Target, a YjbQ family protein from unclassified Candidatus Omnitrophota: MEFQKITQEIKKINFNSLRTDCDNFFEAVIVKEELNKLTDKLKQFFGAPAFPSKNRLSYSAQELVNGFGGLGPGQSLYLSGEQDALIFAMLWPWKDGVRTTVKIIQK

Starting minibinder: SRAAEEAARDRVIEAYLEKKGITGKEAEFFRLRVRSTVTRLLSGEDDKEAFLELLRRKGPAEFVEVIERAMEAVRRAR

Computed backbone of the complex, before any changes:
Amino acid sequence: MEFQKITQEIKKINFNSLRTDCDNFFEAVIVKEELNKLTDKLKQFFGAPAFPSKNRLSYSAQELVNGFGGLGPGQSLYLSGEQDALIFAMLWPWKDGVRTTVKIIQK
Amino acid sequence: SRAAEEAARDRVIEAYLEKKGITGKEAEFFRLRVRSTVTRLLSGEDDKEAFLELLRRKGPAEFVEVIERAMEAVRRAR
């Protein structure tokens, strides 16, 4: 799975704003009305979310997300690859209940 | 200005990286983490004080210190 392939597909979505679009880091804000388009594409690339999930996150995955503030209710994580080619996507709903920040990162 | 704020933030990041001797992909990832977190704290997407408290509880102490210094540097540059 390639980071650029993921972000090229994701950029077809109409984001509320584009914050960062780099070779290893993508950050954007999406409104609720477009969110299903984003999660559908994330599921196509990553599969089922690693969080929320019945399975616990690995220690390394937990440490990684803790460096971004951890995960809590309403948040989600998609994860693919291993320590030398890890790609992850995090979704963080805003307190306003309308917007969600997505970050896609290749470690 | 935004450029001045980003420059001030980045000086804090680079001073830390130099102090710790962190280079390469590890430094790049640290830069991304700090920039992303500062943006989140300043954007209004979270309750700022609640998120800071979560970072203090869950995050590595030195990372949290860099975040706080970067936040102060941004405020002074405004």

All structures and binding changes here are computed predictions, unconfirmed by measurement.

## Mutant 1

Problem: Binder F29, in helix 2, rests against target L64, F68, F88, I105 and K107. What does F29→M do?

Solution: Predicted binding is essentially unchanged, so F29 stays. Methionine keeps only target F68 and K107, suggesting the ring's other contacts add little.

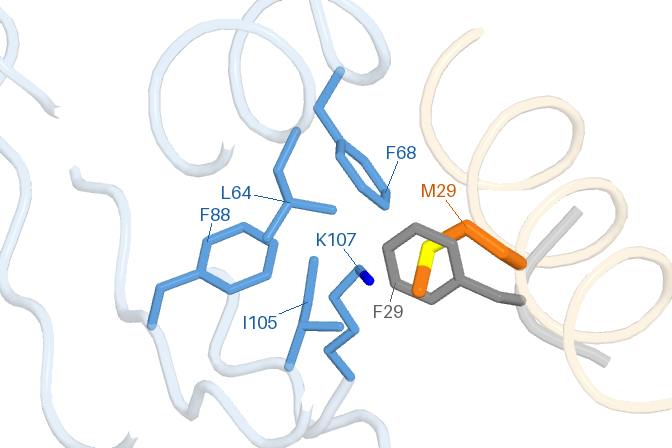
F29→M (old side chain gray, new orange) with target L64, F68, F88, I105 and K107 (blue). In every panel, a dashed line is a polar contact in that particular model; the text counts only contacts that most of the models share.

## Mutant 2

Problem: In helix 3, binder F51 lies against target G69. How does F51→Q fare?

Solution: The modelled interface holds level, and the edit is dropped. Glutamine only grazes target Q75, so the ring was probably contributing little.

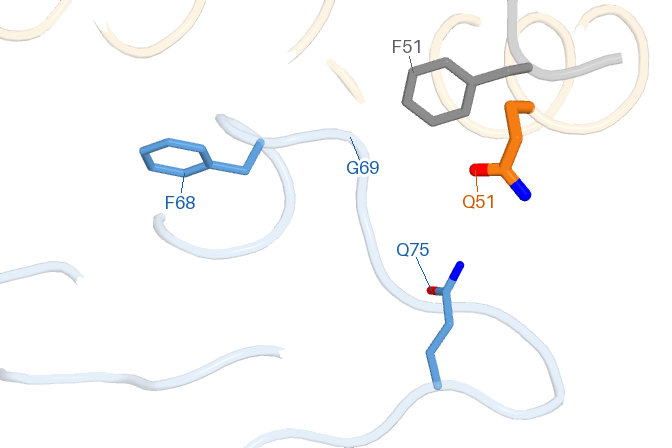
F51→Q with target F68, G69 and Q75.

## Mutant 3

Problem: Binder R40, in helix 2, leans on target W92. What follows from R40→Q?

Solution: The edit is expected to enhance affinity greatly and is kept. Glutamine retains W92 and hydrogen-bonds to target K103, while binder S36 gains a bond to target E27. A neutral amide likely suits the lysine better than another positive charge.

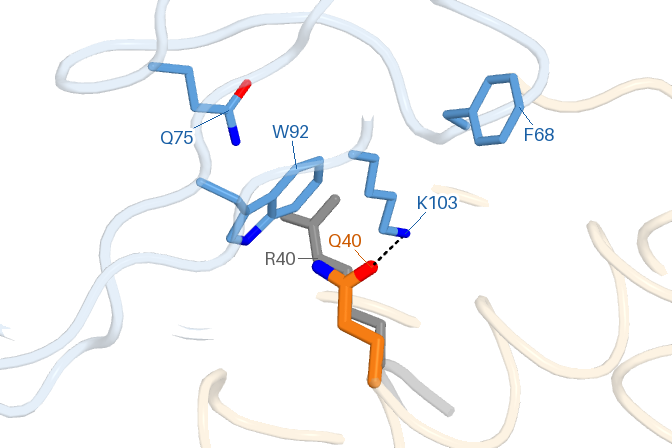
R40→Q with target W92 and K103.

## Mutant 4

Problem: Binder loop residue D46 touches and hydrogen-bonds to target W92. What about D46→V?

Solution: The modelled interface improves, and valine is carried forward. It only brushes target W92 and K95, so the benefit may be indirect: binder Q40 now packs against target K103, and binder L55 against target G69.

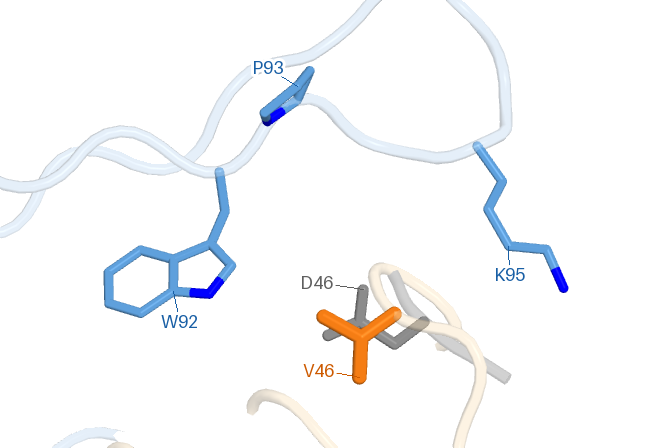
D46→V with target W92, P93 and K95.

## Mutant 5

Problem: Binder T37, in helix 2, scarcely reaches target K103. Does T37→I matter?

Solution: Expected affinity hardly moves, so threonine remains. Isoleucine meets target F68, but binder L54 and L55 lose target G69, perhaps cancelling the gain.

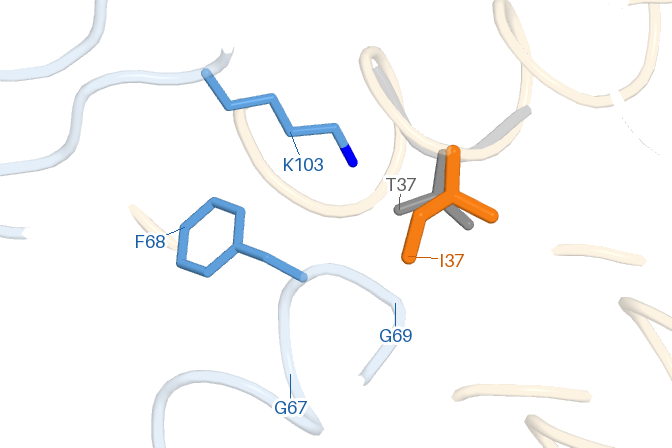
T37→I with target F68, G69 and K103.

## Mutant 6

Problem: Binder Q40 contacts target W92 and hydrogen-bonds to target K103. How does Q40→M compare?

Solution: It is inferior by the score, and glutamine stays. Methionine keeps W92 but loses K103, supporting the idea that the hydrogen bond matters beyond simply removing arginine's charge.

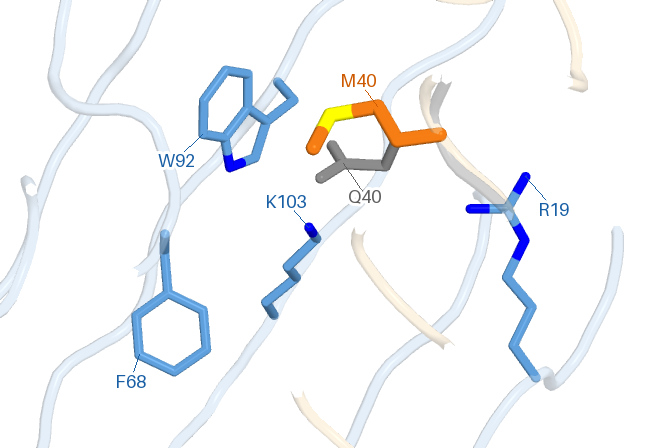
Q40→M with target W92 and K103.

## Mutant 7

Problem: Binder K58, in helix 3, sits against target N66. What does K58→Q bring?

Solution: The edit is predicted to weaken binding and is discarded. Residue 58 hydrogen-bonds to target N66 and the L71 backbone, while binder L54 loses target G69. These contacts do not clearly explain the decline.

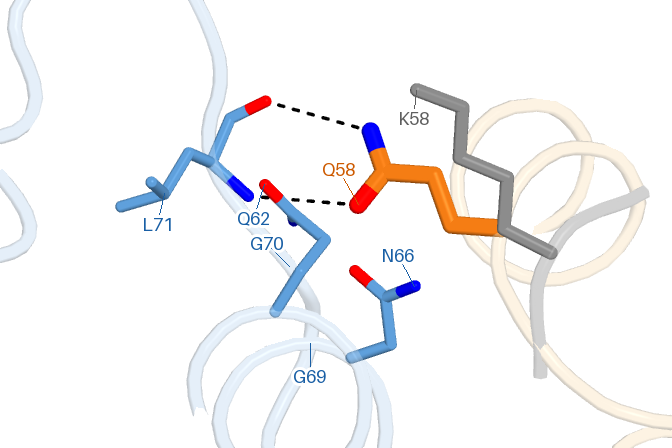
K58→Q with target N66, G69 and L71.

## Mutant 8

Problem: Binder loop residue E45 forms a salt bridge with target R19, hydrogen-bonds to T101 and touches W94. What happens with E45→L?

Solution: The modelled interface deteriorates sharply, so E45 stays. No reliable bound arrangement emerges, plausibly because leucine can supply neither the charge nor the hydrogen bond.

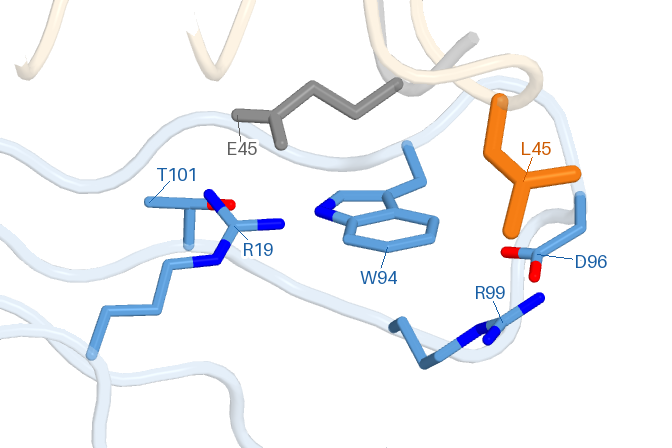
E45→L with target R19, W94 and T101.

## Mutant 9

Problem: Binder L54, in helix 3, covers target loop residues G69 and G70. What is the effect of L54→R?

Solution: Arginine is predicted to strengthen binding and joins the best design so far. It hydrogen-bonds to target Q75 and the G69 backbone. Glycines leave their backbone accessible, which probably favors a long hydrogen-bond donor.

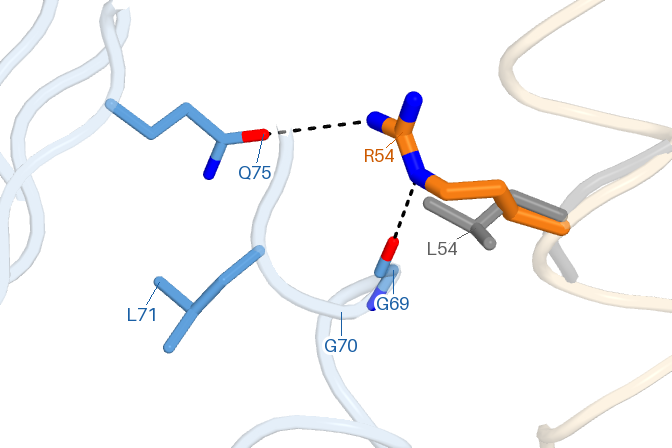
L54→R with target G69, G70 and Q75.

## Mutant 10

Problem: Binder R33, in helix 2, touches target F68, while binder E45 engages target R19, W94 and T101. How does R33→M/E45→Y fare?

Solution: The pair is expected to reduce affinity greatly, and neither edit is kept. Methionine preserves the F68 contact; tyrosine keeps W94 and makes a backbone bond to target K95 but loses R19 and T101. The missing salt bridge is the likelier cause, though this mutant does not isolate it.

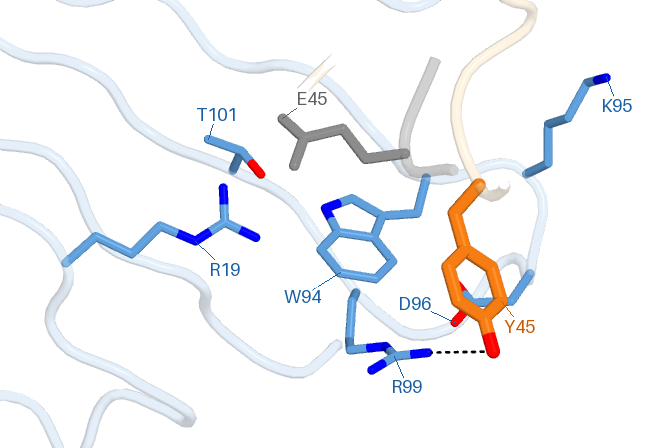
E45→Y with target R19, W94, K95 and T101.

## Mutant 11

Problem: Binder S36, in helix 2, touches target F25 and hydrogen-bonds to target E27 and K103. What does S36→R do?

Solution: This mutant is far inferior by the score, so serine remains. Arginine forms a salt bridge with target E27 and a hydrogen bond with T20, but loses K103 and presses against target R19. Crowding and charge repulsion likely outweigh the new bonds.

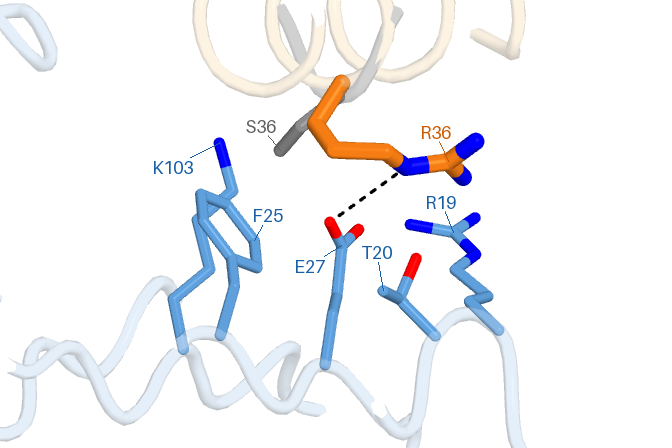
S36→R with target R19, T20, F25, E27 and K103.

## Mutant 12

Problem: Binder R33 lies on target F68, and binder F51 on target G69. What comes of R33→G/F51→I?

Solution: The modelled interface improves, and both edits are kept. Glycine makes little contact, isoleucine reaches target W92, and binder L32 gains target F68. Better packing on these aromatic rings may be responsible, but neither edit can be credited alone.

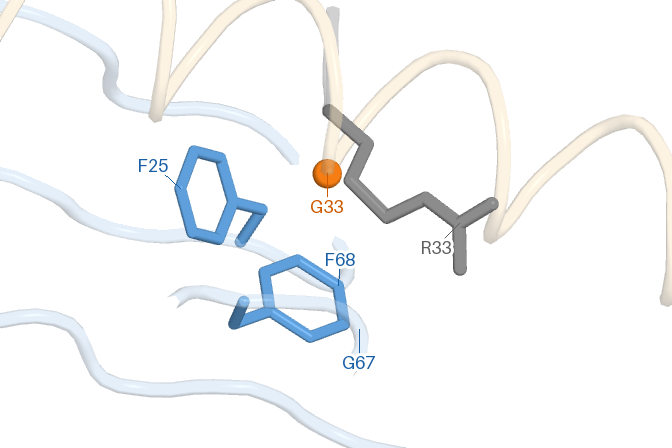
R33→G with target F25, G67 and F68.

## Mutant 13

Problem: Binder loop residue P60 touches target G67. How does P60→R compare?

Solution: Predicted affinity is about the same, and proline is retained. Arginine touches target N66 and forms a salt bridge with target E63, which perhaps only repays the cost of shedding water.

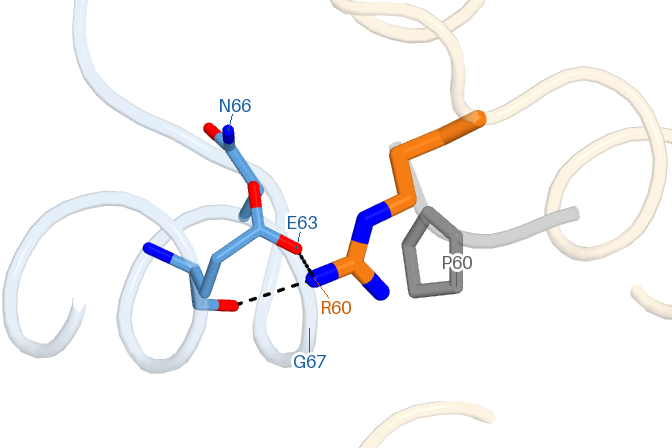
P60→R with target E63, N66 and G67.

## Mutant 14

Problem: Binder Q40 bonds to target K103 and, like binder V46, touches target W92; binder M71, in helix 4, has no stable target contact. What about Q40→R/V46→D/M71→L?

Solution: Together they are predicted to weaken binding severely, and all are dropped. Arginine trades K103 for the target G69 backbone, aspartate loses W92, and leucine stays out of contact. Undoing two earlier gains probably explains the loss.

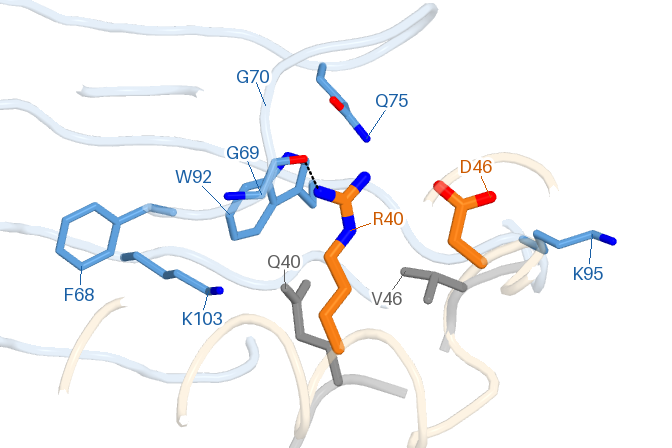
Q40→R/V46→D with target G69, W92 and K103.

## Mutant 15

Problem: Binder F29 now contacts target F68, I105, Q106 and K107. What does F29→L change?

Solution: By the score, it roughly ties with the best design so far and is set aside. Leucine keeps only F68, again suggesting that the ring is dispensable.

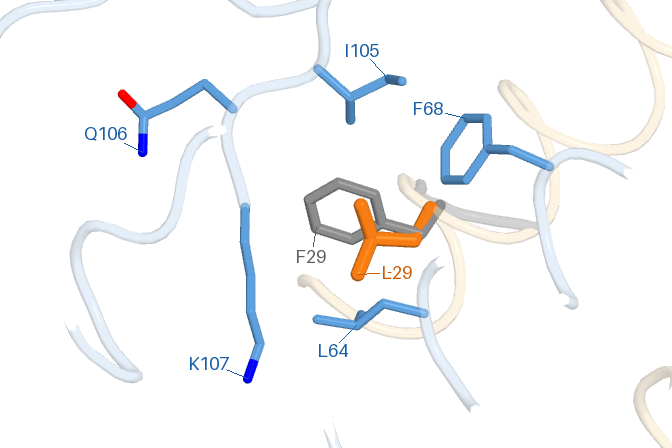
F29→L with target F68, I105, Q106 and K107.

## Mutant 16

Problem: Binder F29 has those same contacts, binder T37 skims target F68 and G69, and binder P60 touches target G67. How does F29→L/T37→V/P60→M fare?

Solution: The combination is expected to enhance affinity and is kept. Leucine makes only glancing contacts, valine meets target F68, methionine meets target N66, and binder K25 gains target K107. Since F29→L alone was neutral, the gain probably involves one or both of the other edits.

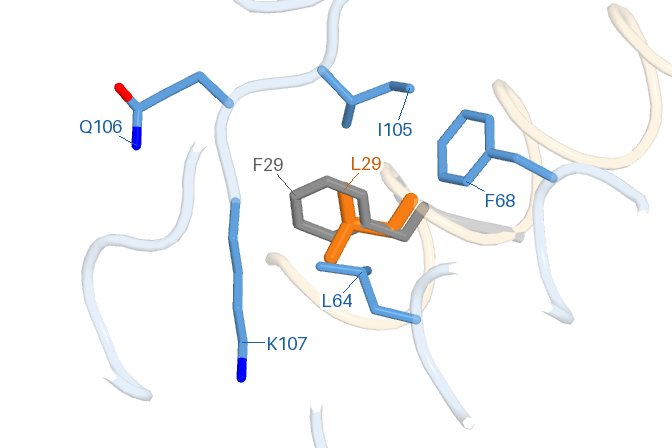
F29→L with target L64, F68, I105, Q106 and K107.

## What this target wants

The best design overall carries F29→L/R33→G/T37→V/R40→Q/D46→V/F51→I/L54→R/P60→M and is predicted to bind far more strongly than the start: SRAAEEAARDRVIEAYLEKKGITGKEAELFRLGVRSVVTQLLSGEVDKEAILERLRRKGMAEFVEVIERAMEAVRRAR

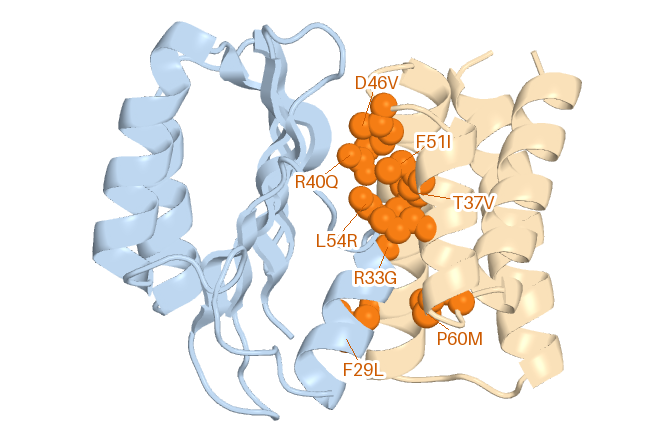
The final complex, with the target pale blue, the binder pale orange and side chains that differ from the start as orange spheres.

The predictions favor a binder built around well-placed polar side chains: glutamate at 45 for target R19 and T101, a small serine at 36 for target E27 and K103, glutamine at 40 for target K103, and arginine at 54 for the target's glycine loop and Q75.

Around these, they favor modest nonpolar groups, with binder V46 and I51 on target W92 and binder L32 and V37 on target F68, although only V46 was tested alone. Binder position 29 tolerates phenylalanine, methionine or leucine.

They disfavor replacing the binder's E45 with leucine or tyrosine, placing arginine at 36 or 40 near the target's positive charges, and using methionine at 40 or glutamine at 58.